User: What surface of the alphaproteobacterial endoribonuclease HigB1 does this 75-residue minibinder cover?

Target: MPWQVEILDETVLGELDAWPPKVRAALDKIIERIESLGLEALHPPFVKHLQGKLWEMRPGAAGNEGRALYVTVTGQRVVIVVAFMKKSQRTPKRWLDLALERAKGIA

Starting binder: MIIFDVPDEDLENWVSYMADVVDDARDEFGDVSVDAVIDNYIANPQIPHGVEVKKRMSKKFVKRLKKGVKEALAQ

Backbone model:
Amino acid sequence: MPWQVEILDETVLGELDAWPPKVRAALDKIIERIESLGLEALHPPFVKHLQGKLWEMRPGAAGNEGRALYVTVTGQRVVIVVAFMKKSQRTPKRWLDLALERAKGIA
Amino acid sequence: MIIFDVPDEDLENWVSYMADVVDDARDEFGDVSVDAVIDNYIANPQIPHGVEVKKRMSKKFVKRLKKGVKEALAQ
Repeated sequence: MPWQVEILDETVLGELDAWPPKVRAALDKIIERIESLGLEALHPPFVKHLQGKLWEMRPGAAGNEGRALYVTVTGQRVVIVVAFMKKSQRTPKRWLDLALERAKGIA
Repeated sequence: MIIFDVPDEDLENWVSYMADVVDDARDEFGDVSVDAVIDNYIANPQIPHGVEVKKRMSKKFVKRLKKGVKEALAQ
């Protein structure tokens, strides 16, 4: 059974819609690799573990870096729960807290 | 086991990644050097989703990576 990448809801879609198009295209390539080759195809520097069940995809283009925070759920599903553009700092704690809160609603 | 040759064009992505790893290590352990964190990663690479992937980095690439990370964190 192939891996599927889901976007949690319209709020997360809105977060992704704010990304520069080339960064969104880089994320789409990561998603395509997961869905065609499996989650095992995702490795550093394009993924990093954050804490507990929370991970991040690291798409980048033209000096801009996005972050798509995700969890894995039963049935070979990757669910993106937060998306933001990296500033000059590491992932702020508020994004981690928000991702963990949104992940509570996933079956 | 998969042996992954790291291409030169990935340097910028690796600099960004390792800078974050160094920041995490400094938050947890205090004063650690960039070189030590990178050397430890090369010796003990992350295997995120069940496939062992060994990163093959040339000596030249490692030198550039260390320089890039120090520059990124100095800003």

Expert: The binder's first helix lies across the target's P44 and P45 loop and a basic surface that includes K48, R58, R67, K86 and R90. Another segment reaches target L39, W55 and Y70. The structures are computed, so every effect on binding is a prediction rather than a measurement.

User: Each round edits the best binder so far, the parent sequence. What does Y17V+D24Y do?

Expert: Binder Y17 rests against target P44, P45, K48 and R58, while binder D24 forms salt bridges with target K48 and R90. Predicted binding is greatly reduced, and the variant cannot be placed reliably. Lost packing and lost charge pairing are both plausible causes.

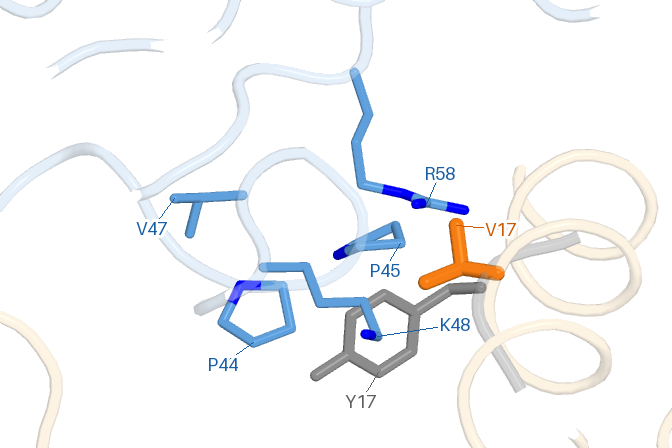
Y17V laid onto the parent's pose, with the old side chain gray, the new one orange and target P44, P45, K48 and R58 blue. Only one of the repeated predictions is pictured each time, with dashes for its possible hydrogen bonds; the text goes by what most predictions agree on, which may be fewer bonds.

User: What about D23E?

Expert: Binder D23, on the first helix, lies against target R90. Predicted binding is essentially unchanged. Glutamate keeps both the charge and the contact, so its extra length seems to add nothing. The parent sequence keeps D23.

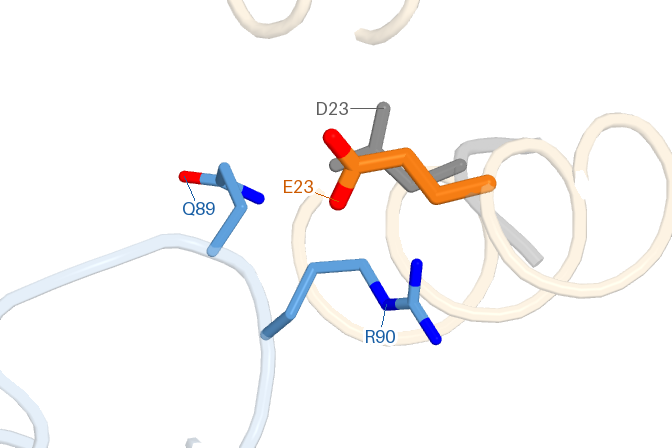
D23E beside target Q89 and R90.

User: And E12K+S16A?

Expert: On the same helix, E12 grazes target G63, and S16 hydrogen-bonds to target R58 and E65. The pair sharply reduces predicted binding. K12 has no stable partner, and A16 only brushes target R58. Losing the serine hydroxyl is a likely cause, though the charge reversal may contribute.

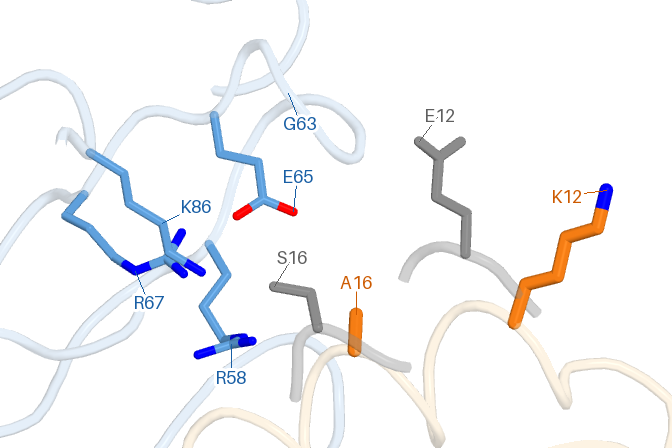
E12K+S16A near target R58, G63 and E65.

User: How does H49K fare?

Expert: Binder H49, in a loop, nestles against target L39, W55 and Y70 and hydrogen-bonds to Y70. Predicted binding is reduced. Lysine makes no lasting contact, suggesting that this largely hydrophobic patch suits a flat ring better than a flexible, charged chain.

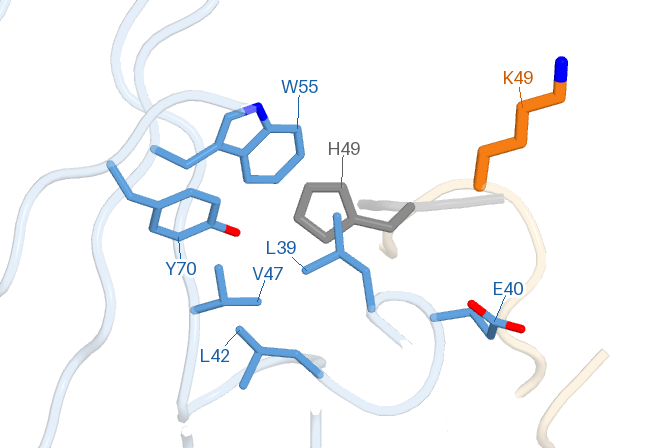
H49K with target L39, W55 and Y70.

User: What happens with Y17E+Q46H?

Expert: Binder Y17 covers the target's P44 and P45, while Q46, in the binder's second strand, skims target P44, V47, K48 and H49. Predicted binding is much reduced, with no trustworthy bound arrangement. A charge against the prolines is probably unfavorable, but the two effects cannot be separated.

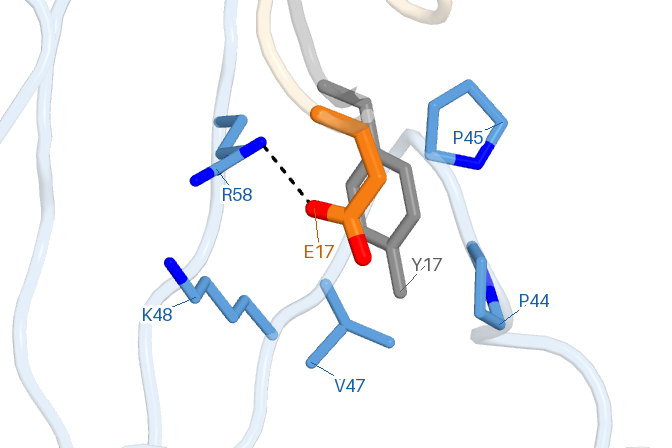
Y17E with target P44, P45, K48 and R58.

User: What does A72R do?

Expert: A72, in the binder's third helix, has no regular contact with the target. Predicted binding is improved, and A72R joins the parent sequence. The arginine forms a salt bridge with target E65 and a hydrogen bond to Q89, apparently outweighing its closeness to the positive R67 and K86. Binder S16 also gains a hydrogen bond to target R67, as do binder D20 and D23 to target Q89.

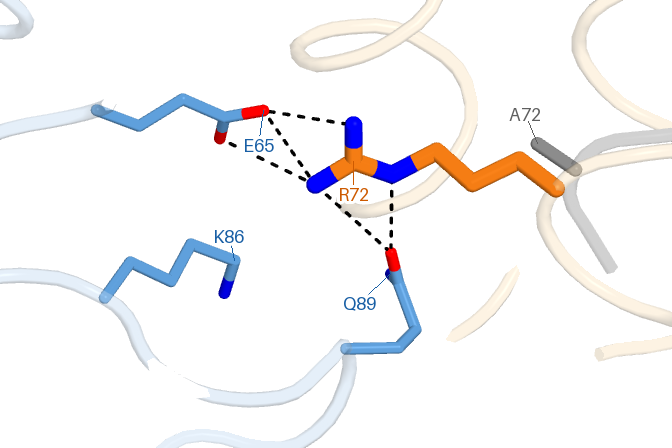
A72R near target E65, K86 and Q89.

User: And N13M+R72Y?

Expert: Binder N13, on the first helix, touches target P45, and R72 pairs with target E65. This round reduces predicted binding. M13 spreads over target P45, F46, R58 and E65, and Y72 hydrogen-bonds to target K86 and Q89. However, the E65 salt bridge goes, along with that between binder D20 and target K86, which may cost more than the added packing returns.

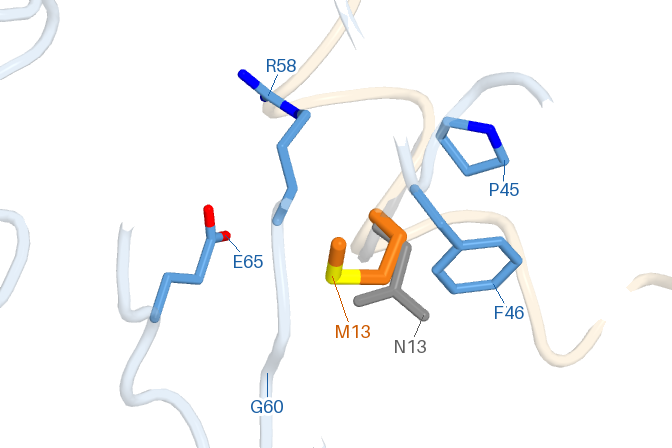
N13M among target P45, F46, R58 and E65.

User: What about D23E+D27E?

Expert: Both binder aspartates form salt bridges with target R90, and D23 also bonds to target Q89. Predicted binding is reduced. E23 merely grazes target K86, E27 has no steady partner, and binder D20, R72 and L73 lose touch with target Q89. Together, the longer acids seem to fit this target loop poorly.

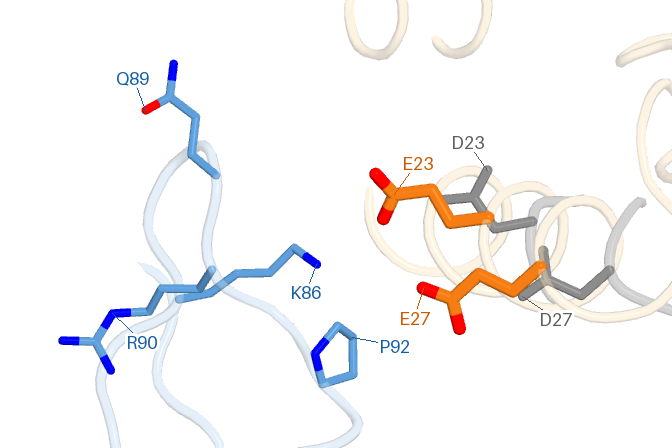
D23E+D27E beside target K86, Q89 and R90.

User: How does F4Y compare?

Expert: F4, in the binder's first strand, makes no consistent target contact. The replacement improves predicted binding and is carried forward. Y4 lies against target H43 and P45, although binder P48 loses target V47 and W55, and binder K55 loses a hydrogen bond to the target's P44 backbone. A ring with a polar tip may suit this loop's mix of polar and nonpolar groups.

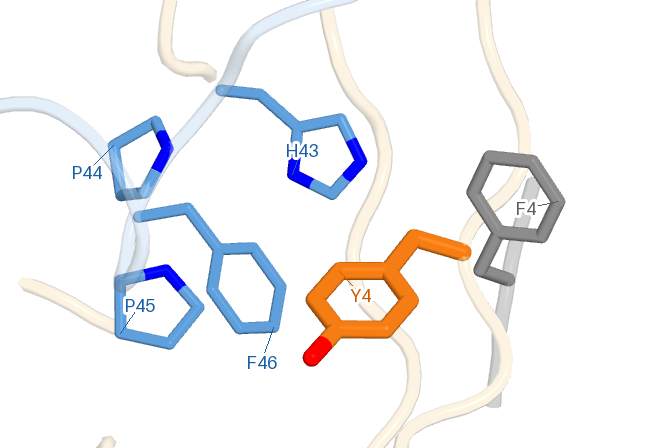
F4Y next to target H43, P44, P45 and F46.

User: And S16G?

Expert: Binder S16 hydrogen-bonds to target R58, E65 and R67. With glycine, predicted binding is reduced. Only the backbone bond to R58 survives, which supports the idea that the hydroxyl matters.

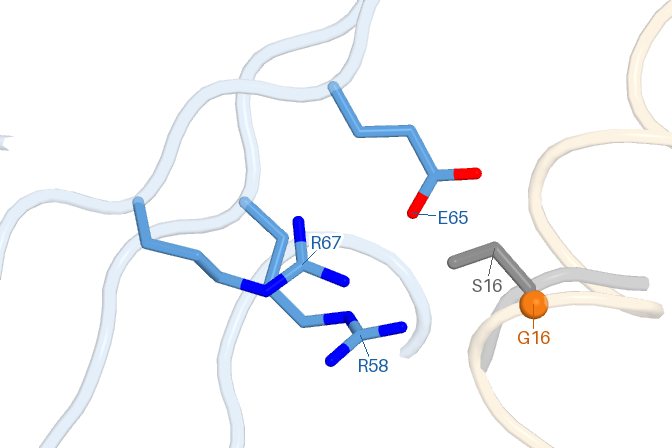
S16G with target R58, E65 and R67.

User: What does R72V do?

Expert: Binder R72 reaches target E65 and Q89. Predicted binding is reduced, with valine only just meeting Q89. It presumably lacks the length and charge to engage these polar partners.

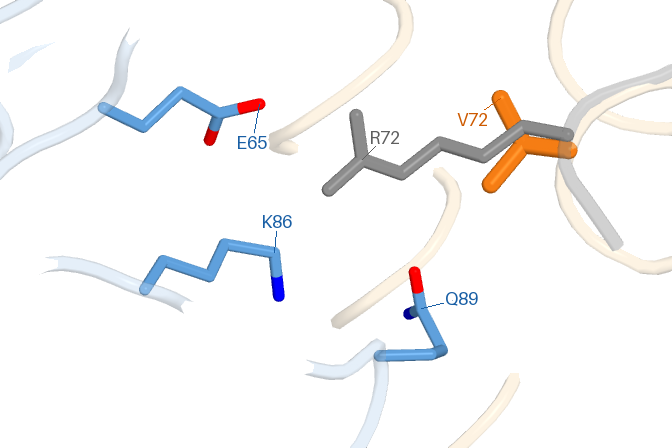
R72V near target E65, K86 and Q89.

User: What about D23T?

Expert: Binder D23 has a hydrogen bond to target Q89 and a salt bridge to R90. Threonine reduces predicted binding. It keeps the hydrogen bond and still leans on R90, but cannot form the salt bridge, so the negative charge appears useful.

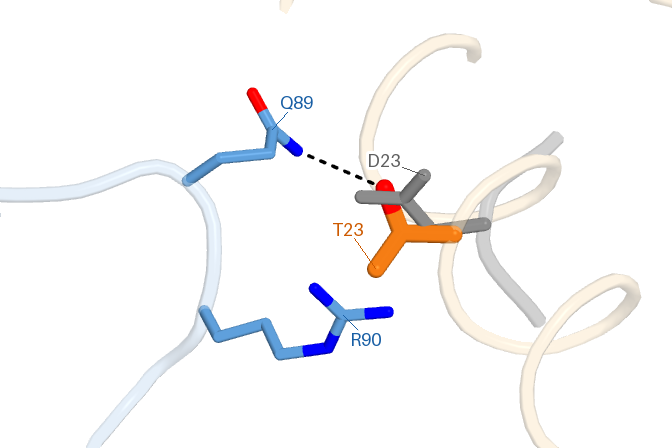
D23T beside target Q89 and R90.

User: How does Y17E+D23E fare?

Expert: Binder Y17 sits on target P44, P45, K48 and R58, and D23 engages target Q89 and R90. Predicted binding is greatly reduced. E17 touches P45 and forms a salt bridge with R58 but gives up P44 and K48, while E23 simply rests on Q89. The new charge pair probably cannot repay what both positions lose.

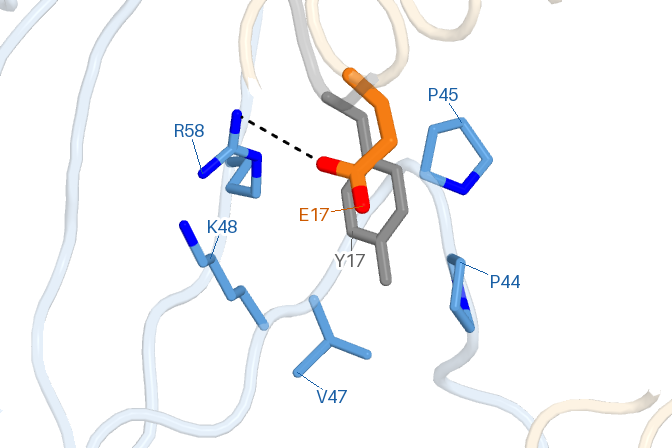
Y17E among target P44, P45, K48 and R58.

User: And D20E?

Expert: Binder D20, on the first helix, forms salt bridges with target R58, R67 and K86, touches K48 and bonds to Q89, all near the target's acidic E56. This replacement strongly reduces predicted binding. E20 pairs with K48, R58 and R67 but loses K86 and Q89, and binder S16 loses its backbone bond to target R58. One extra methylene seems enough to upset a closely fitted network.

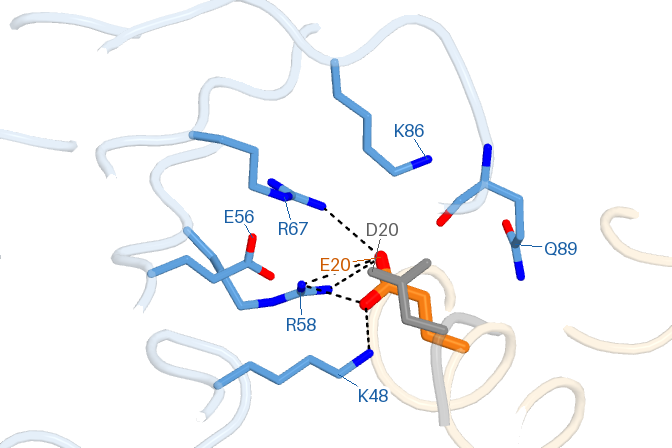
D20E surrounded by target K48, E56, R58, R67, K86 and Q89.

User: What happens with P48Y?

Expert: Binder P48, in the second strand, currently contacts target H43 and P44. Predicted binding is reduced. Y48 meets target P44 and W55, while binder Y4 slips off target P45. The ring may be too bulky here, though the contacts do not settle the cause.

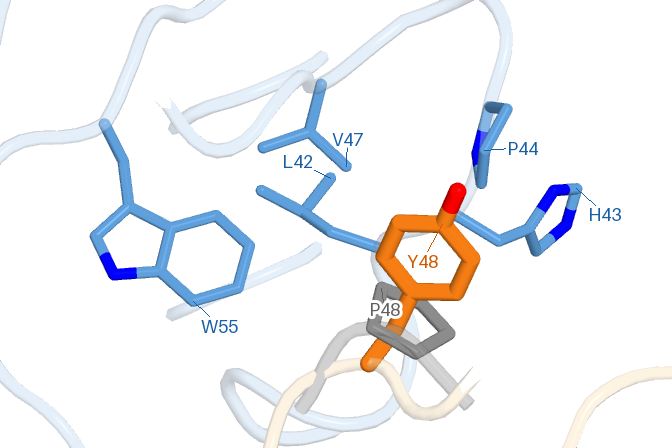
P48Y with target H43, P44, V47 and W55.

User: What about N13Q+D23E?

Expert: Binder N13 touches target P45, and D23 holds target Q89 and R90. Together the replacements reduce predicted binding. Q13 adds target F46 and a hydrogen bond to the R58 backbone, and E23 keeps its partners. Binder Y4 loses target P45, but the contacts offer no clear explanation.

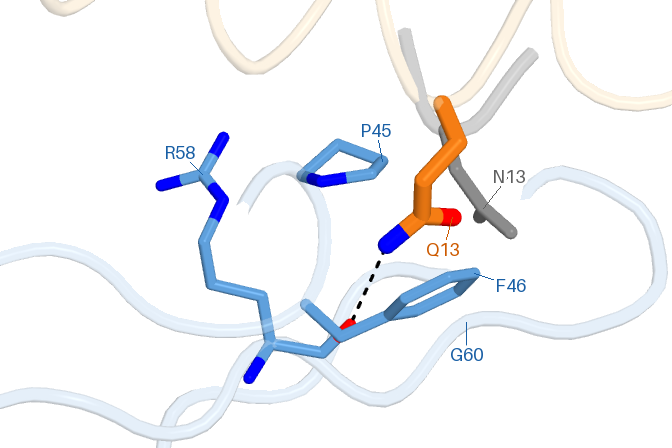
N13Q near target P45, F46 and R58.

User: And A19N?

Expert: Binder A19, on the first helix, lightly brushes target Q89. Predicted binding is reduced. N19 finds no stable partner, and hydrogen bonds disappear from binder D20 and D23 to target Q89 and from binder S16 to target R67. The larger side chain may disturb its neighbors.

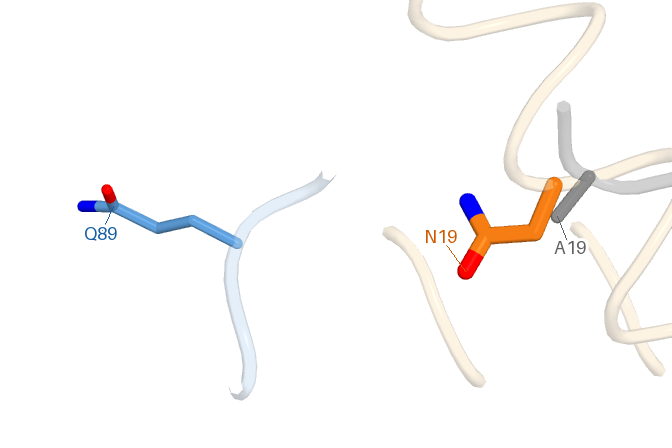
A19N beside target Q89.

User: What does D23E alone do in the current parent sequence?

Expert: Binder D23 now has a hydrogen bond to target Q89 and a salt bridge to R90, both absent at the start. This time predicted binding is reduced. E23 keeps both, while binder Y4 loses target P45. The cause is unclear, but a more connected site may be less tolerant of extra length.

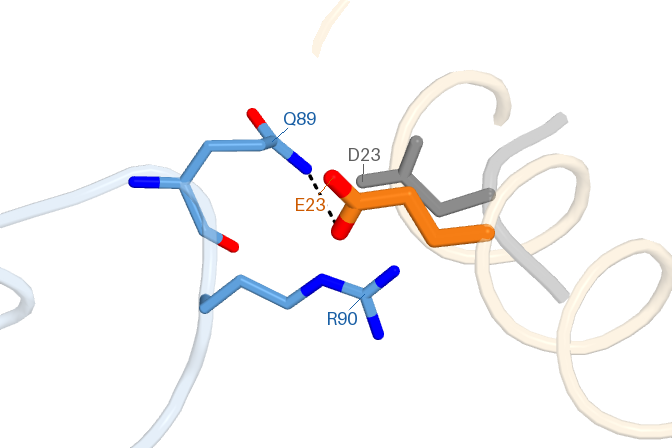
D23E with target Q89 and R90.

User: How about Y17L+P48V?

Expert: Binder Y17 lies on target P44, P45, K48 and R58, and P48 on target H43 and P44. Predicted binding is improved, so both replacements enter the parent sequence. L17 keeps the tyrosine's partners and V48 shifts to target V47, although binder Y4 loses target P45 and binder V53 loses target H43. Aliphatic side chains may fit these surfaces more comfortably, but neither can be credited alone.

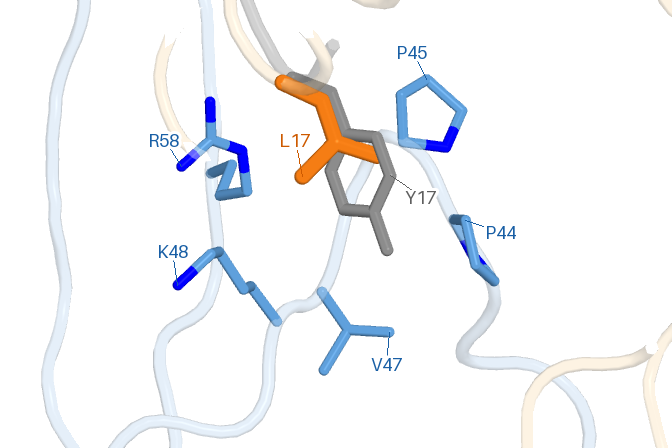
Y17L against target P44, P45, K48 and R58.

User: Which design ranks highest, and what does this target want from a binder?

Expert: The best carries F4Y+Y17L+P48V+A72R. Its predicted binding is greatly improved over the start, and its interface is modeled with confidence.

Best binder: MIIYDVPDEDLENWVSLMADVVDDARDEFGDVSVDAVIDNYIANPQIVHGVEVKKRMSKKFVKRLKKGVKERLAQ

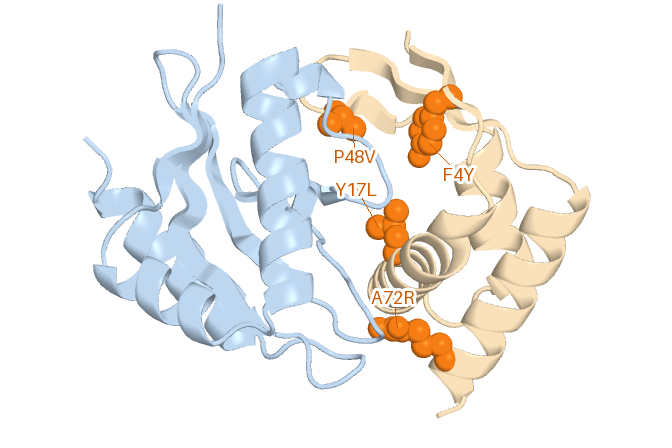
The whole complex, with the target pale blue, the binder pale orange and the side chains of F4Y+Y17L+P48V+A72R as orange spheres.

Around the target's P44 and P45 loop, the predictions favor uncharged packing from the binder: tyrosine at 4, and leucine at 17 together with valine at 48, alongside the unvaried W14. Binder H49 suits the neighboring target patch of L39, W55 and Y70.

On the charged surface, they favor precise reach. Binder S16 supplies a hydroxyl and D20 a short acid for the cluster around target R58 and R67. Binder aspartates at 23, 24 and 27 meet target K48 or R90, and arginine at 72 reaches target E65 and Q89.

They disfavor lengthening binder D20 or D23, removing the S16 hydroxyl or the D23 charge, and placing asparagine at 19, tyrosine at 48, lysine at 49 or valine at 72. Combinations with glutamate or valine at 17 also fare badly. Extra contacts alone do not ensure better predicted binding, and even a replacement that keeps the charge needs a length that fits.